User: The target is a beta-lactamase from Campylobacterota.

Target sequence: MKKFLLILPLLLFGADKPCTKCNLNKSQMKCEYYLIQKGDTSKAKECVFYADYLDQTKVYGKASWYYLLALKPKKAIEAAKKAIQMGENFAYEYLGDAYLILGDEEAAKKSYQLFKQKVGNTRFFIMHNFKVLSRIYNNFDAKKAEKMLQ

Starting minibinder: MLYKPFNIIEISVEEFKEKFADILKNAEYSPYEDDDEDEDGSLTFIWGRDKDGNKYEFMVWLRKDGSLKVVYRKL

Expert: Every structure and outcome here reflects a computed view of the interface, not a laboratory measurement.

User: Does the binder's N7D variant hold the target more tightly?

Expert: Yes, a tighter grip is predicted, making this the working design. The contacts don't explain why: both asparagine and aspartate only graze target Gln37, and binder Lys69 even approaches the like-charged target Lys38.

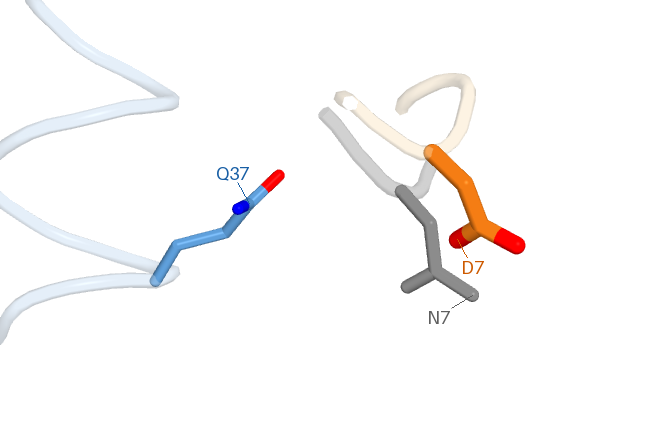
N7D beside target Gln37, with the old side chain gray, the new one orange and target residues blue. These views use one predicted model apiece and draw its polar contacts as dashes; the description keeps to bonds found in a majority of the models.

User: Does the K25R/E28D variant lose affinity?

Expert: Yes, a large loss is predicted. Binder position 25 gives up its faint contacts. Asp28, shorter than glutamate, keeps target Cys19 but loses target Lys17, as does the backbone hydrogen bonding of neighboring binder Tyr29. Loosening this loop may be the cost.

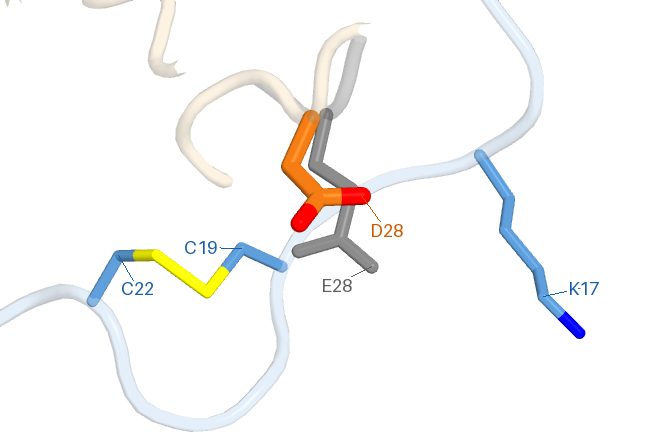
E28D with target Lys17, Cys19 and Cys22.

User: Is L24F/N26D/D36N expected to increase affinity?

Expert: No, a decrease is expected. Binder Phe24 still meets target Phe13 but lacks the backbone hydrogen bond to target Ala15, while position 26 stays peripheral. Neutralizing binder Asp36 removes salt bridges to target Lys26 and Lys30. New packing elsewhere apparently cannot compensate.

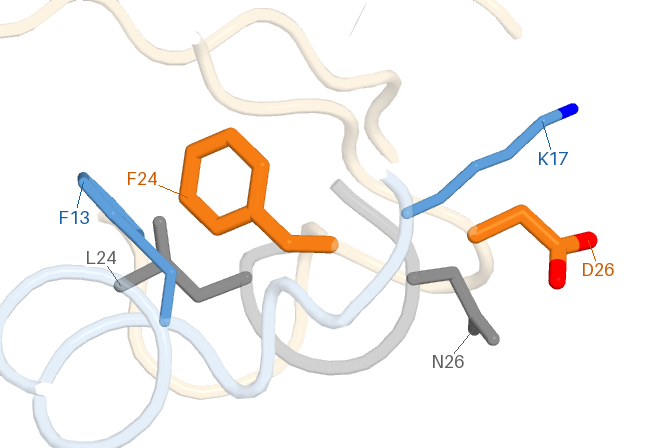
L24F/N26D with target Phe13 and Lys17.

User: Briefly, what is the expected effect of S30W?

Expert: It is expected to diminish binding greatly. Where serine hardly reaches the target, tryptophan presses against its Cys22, Asn23 and Lys26. However, the binder shifts, and its Lys17 and Leu24 leave target Phe13, suggesting that the added bulk displaces existing contacts.

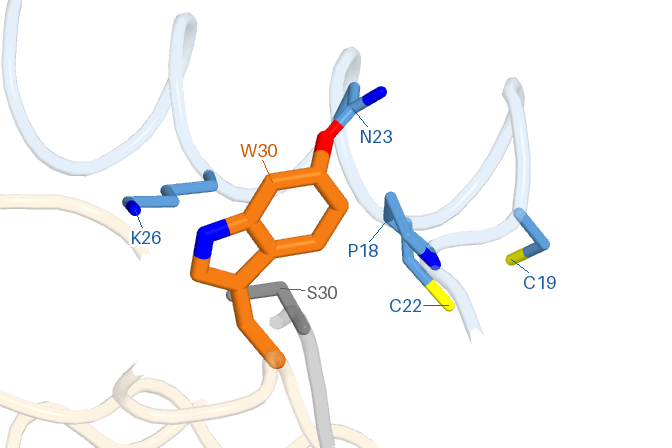
S30W with target Pro18, Cys19, Cys22, Asn23 and Lys26.

User: Is binding stronger or weaker with A27Q?

Expert: Much weaker, by prediction. Binder Ala27 lies lightly against target residues 15 to 17. Glutamine may be too large there, but the variant cannot be placed reliably, so that remains an inference.

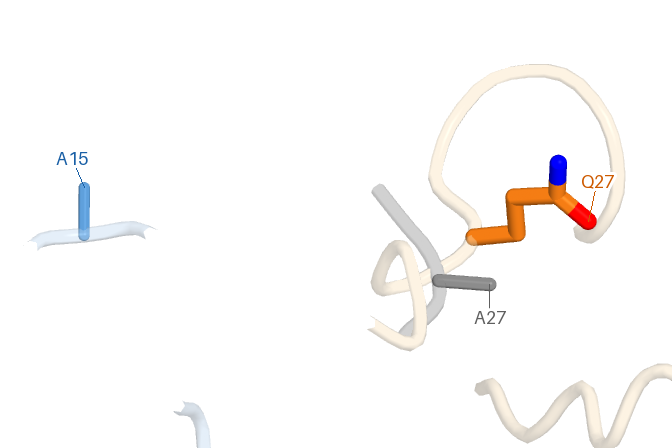
A27Q beside target Ala15.

User: If the working design acquires Y3T/K17I/L24Y, which way does binding move?

Expert: Sharply downward, the prediction says. Binder position 3 trades target Lys62 for Trp65. Binder positions 17 and 24 both lose target Phe13, and the backbone bond to target Ala15 disappears. Uncovering that hydrophobic ring plausibly contributes.

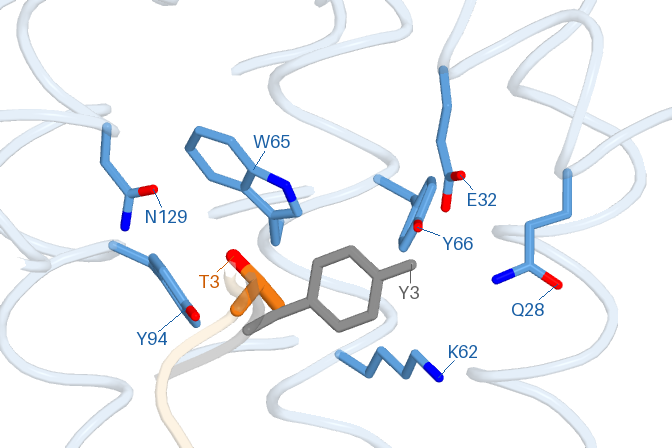
Y3T amid target residues including Lys62 and Trp65.

User: Does the E57K/L68F variant hold on more tightly?

Expert: No, its predicted grip loosens greatly. Beforehand, binder Glu57 rests on target Met29, and binder Leu68 on target Phe13. No dependable arrangement emerges afterward, and the charge reversal cannot be separated from the added bulk.

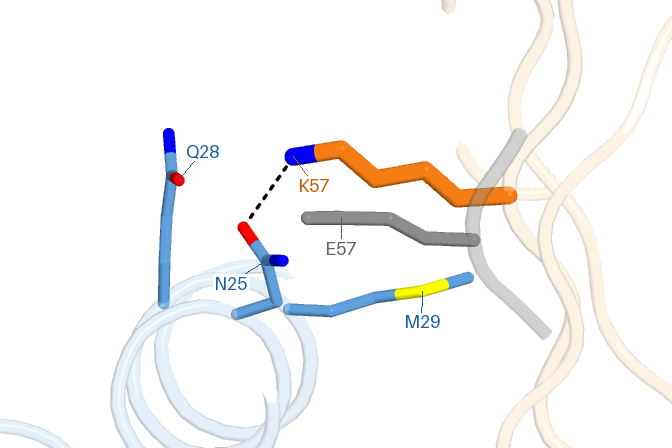
E57K with target Asn25, Gln28 and Met29.

User: Does Y3Q/I8Y/T44D cost affinity?

Expert: Yes, the computed loss is large. Binder positions 3 and 44 lose target Lys62 and Leu10, respectively; charged aspartate probably suits a leucine neighbor poorly. Binder Tyr8 keeps target Met29, Tyr33 and the backbone bond to Gln37, but loses isoleucine's packing against Glu32 and Gln37 as the pose moves.

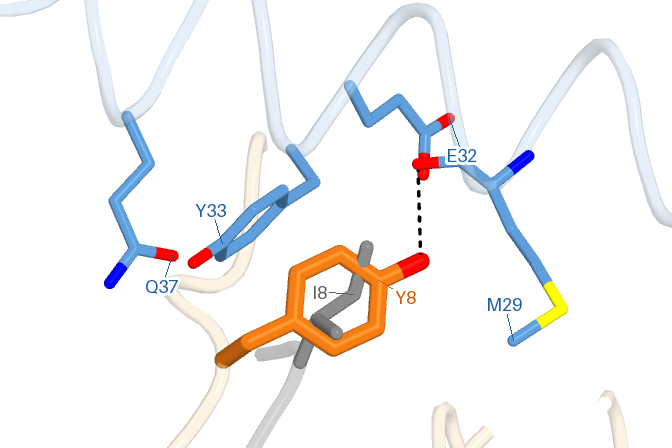
I8Y with target Met29, Glu32, Tyr33 and Gln37.

User: Should I8L/M59F increase affinity?

Expert: No, a large decrease is expected, with no trustworthy pose. Binder Ile8 and Met59 both lie against target Met29 and Tyr33 in the working design. Their replacements are also hydrophobic, which suggests that shape matters on this patch.

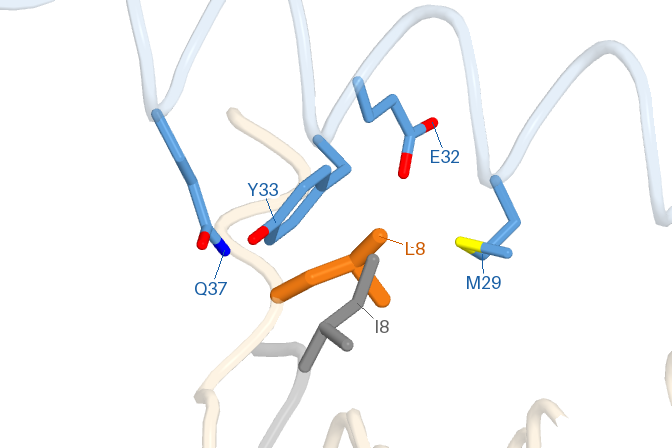
I8L with target Met29, Glu32, Tyr33 and Gln37.

User: In short, what should L24F/Y29W do to binding?

Expert: It is expected to diminish binding. Both positions keep their backbone hydrogen bonds and most packing, though binder Trp29 no longer leans on target Lys17. The pose shifts, and binder Glu37 loses its salt bridge to target Lys2. Neither substitution can be blamed individually.

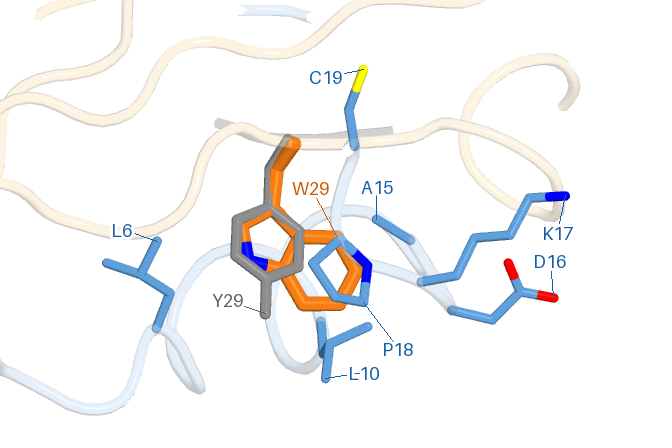
Y29W with target Leu10, Asp16, Lys17, Pro18 and their neighbors.

User: Stronger or weaker for V13L/S42K?

Expert: Stronger in the prediction, so both substitutions join the working design. Binder Val13 has no lasting contact, whereas the longer leucine reaches target Leu12 and Phe13, a plausible hydrophobic gain. Position 42 releases target Leu6. The binder also resettles: its Tyr3 gains target Ile36 and Gln37, while its Ile8 loses several contacts.

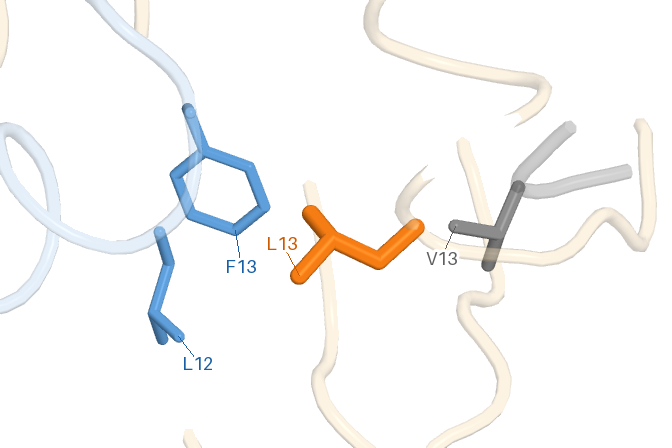
V13L with target Leu12 and Phe13, the old binder laid onto the new pose.

User: Where would binding move with L13P/D34E/D35I?

Expert: Far downward, according to the prediction. Binder Pro13 loses target Leu12 and Phe13, and proline may also disturb its own helix. In the altered pose, binder Glu34 gains a backbone hydrogen bond to target Lys26, apparently too little to compensate. Position 35 remains unengaged.

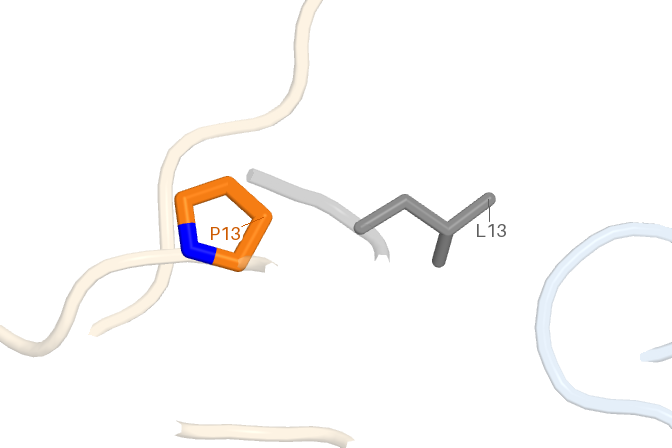
L13P, the old binder laid onto the new pose, with no target residue near enough to draw.

User: Does M1Q/D34E/D40N tighten the hold?

Expert: Yes, the modelled hold tightens, and this becomes the working design. Binder Met1 only skims the target, whereas Gln1 settles against target Lys62. Positions 34 and 40 make no persistent contact before or after. Glutamine may help, but this trial doesn't isolate it.

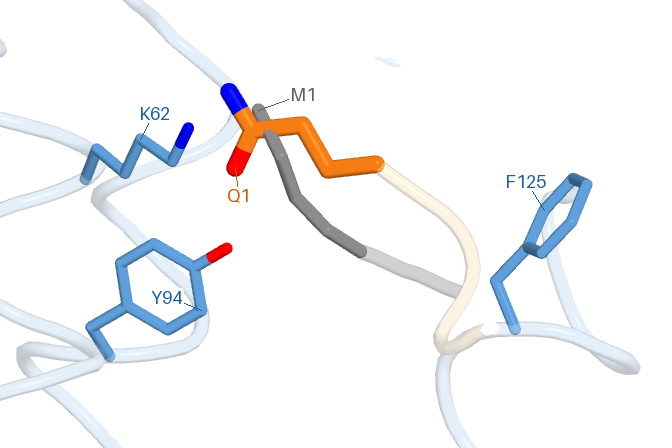
M1Q with target Lys62, Tyr94 and Phe125.

User: Does the D38N variant lose affinity?

Expert: No, predicted affinity is roughly preserved, and the working design keeps Asp38. Its hydrogen bond to target Tyr34 vanishes in the variant, as do binder Asp36's salt bridges. The contacts don't explain why these losses cost so little.

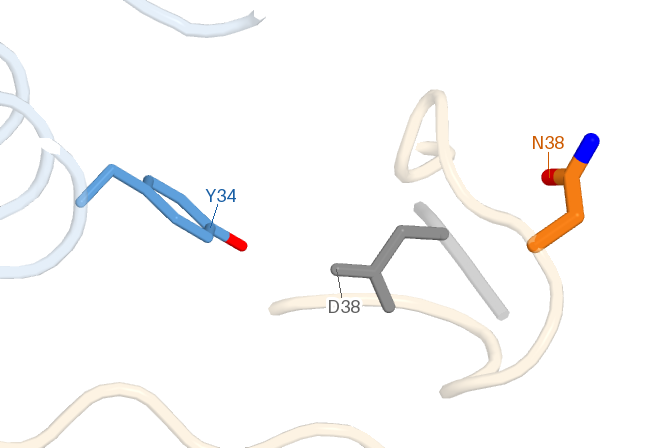
D38N beside target Tyr34.

User: Is E28Y/V71F expected to raise affinity?

Expert: No, a steep decrease is expected, and the binder's placement becomes uncertain. Binder Glu28 loses the charge that pairs with target Lys17, while phenylalanine may crowd target Tyr33 where binder Val71 fits. Either could be responsible.

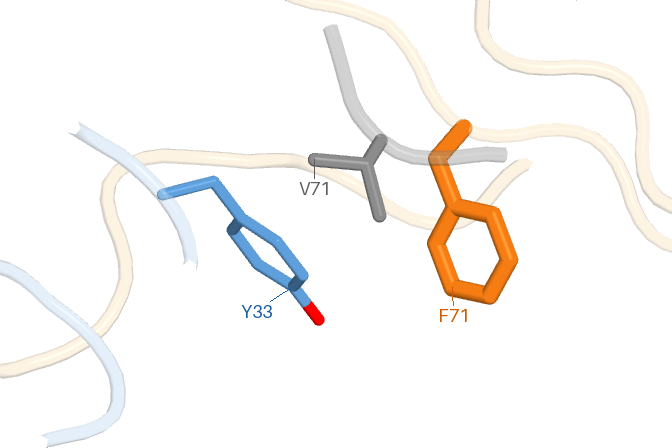
V71F with target Tyr33, the variant laid onto the earlier design's pose.

User: What is the short answer for I46L/V71W?

Expert: It is expected to diminish binding severely, leaving no reliable pose. Binder Ile46 has no stable target contact, so suspicion again falls on a large ring facing target Tyr33, although I46L could disturb the binder's own sheet.

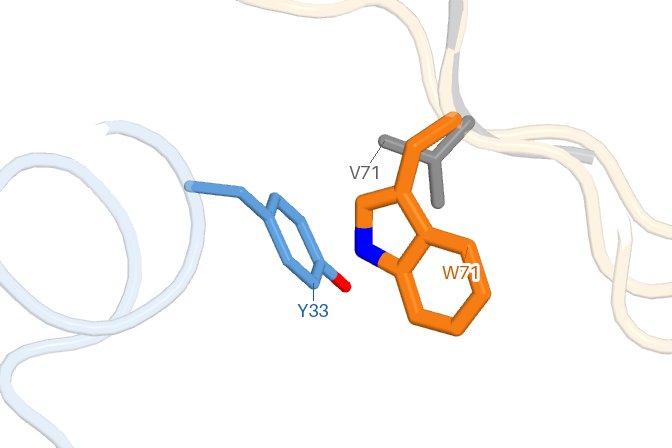
V71W with target Tyr33, the variant laid onto the earlier design's pose.

User: Pick a word for Y32D/E34D/K42R: stronger or weaker?

Expert: Neither; predicted binding is about equal, so the working design stands. Binder position 32 exchanges packing against target Leu5 for a salt bridge to target Lys30, while binder Glu33 and Asp36 lose theirs to target Lys26. These changes may cancel. Positions 34 and 42 have little contact either way.

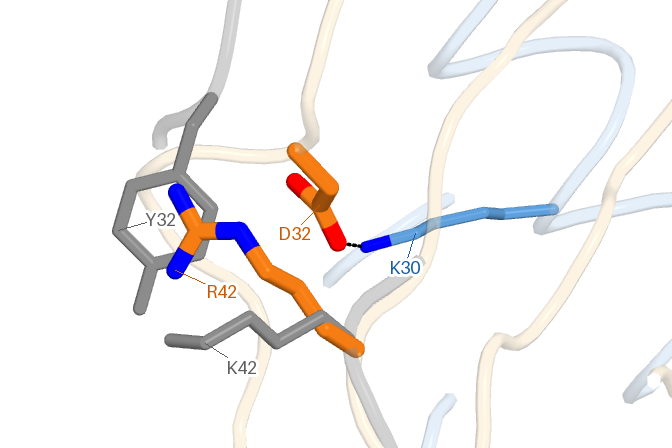
Y32D/K42R with target Lys30, the old binder laid onto the new pose.

User: Suppose the working design acquires Y3S/E57Y/F58I. Which way does binding go?

Expert: Steeply downward, as computed. Binder Ser3 loses tyrosine's close fit against target Glu32, Ile36 and Gln37, including the hydrogen bond, and binder Ile8 leaves target Tyr33. That probably outweighs binder Tyr57's new hydrogen bond to target Asn25. Position 58 stays marginal.

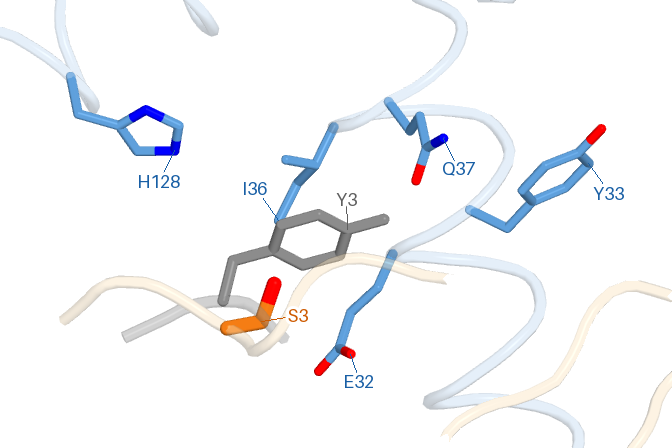
Y3S with target Glu32, Tyr33, Ile36, Gln37 and His128.

User: Which design is best overall?

Expert: The one carrying M1Q/N7D/V13L/D34E/D40N/S42K, predicted to bind far better than the start, with a confidently modelled interface.

Its sequence: QLYKPFDIIEISLEEFKEKFADILKNAEYSPYEEDDEDENGKLTFIWGRDKDGNKYEFMVWLRKDGSLKVVYRKL

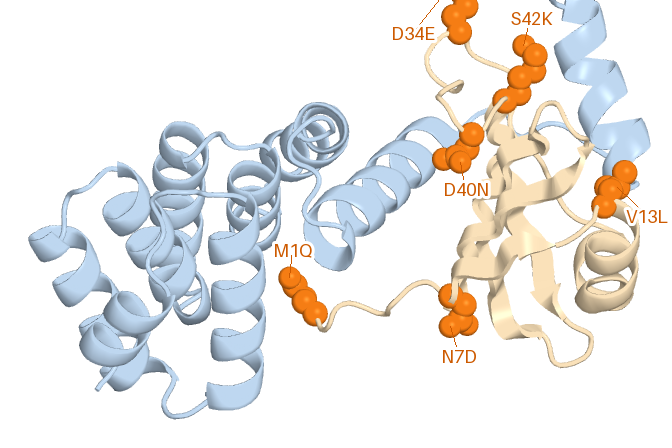
The final complex, target pale blue and binder pale orange, with side chains that differ from the start as orange spheres.

User: What does this target want from a binder?

Expert: The predictions favor closely fitted hydrophobic side chains on two patches. Binder Ile8, Phe45, Trp47, Met59 and Val71 cover the target helix around Met29 and Tyr33, while binder Leu13 and Phe16 cover the patch at target Leu12 and Phe13.

They also favor keeping binder Tyr3 against target Ile36 and Gln37, and binder Tyr29 along the target loop, with backbone bonds to its Lys17 and Cys19. Acidic binder residues complement the lysines: Glu28 pairs with target Lys17, and Glu33 and Asp36 with the target's Lys26 and Lys30 patch, though those latter bridges sometimes disappear without penalty.

The predictions disfavor extra bulk at binder positions 27 and 30. With less certainty, because the substitutions come in groups, they also disfavor aromatic rings at 24, 59 and 71, proline at 13 and smaller side chains at 3.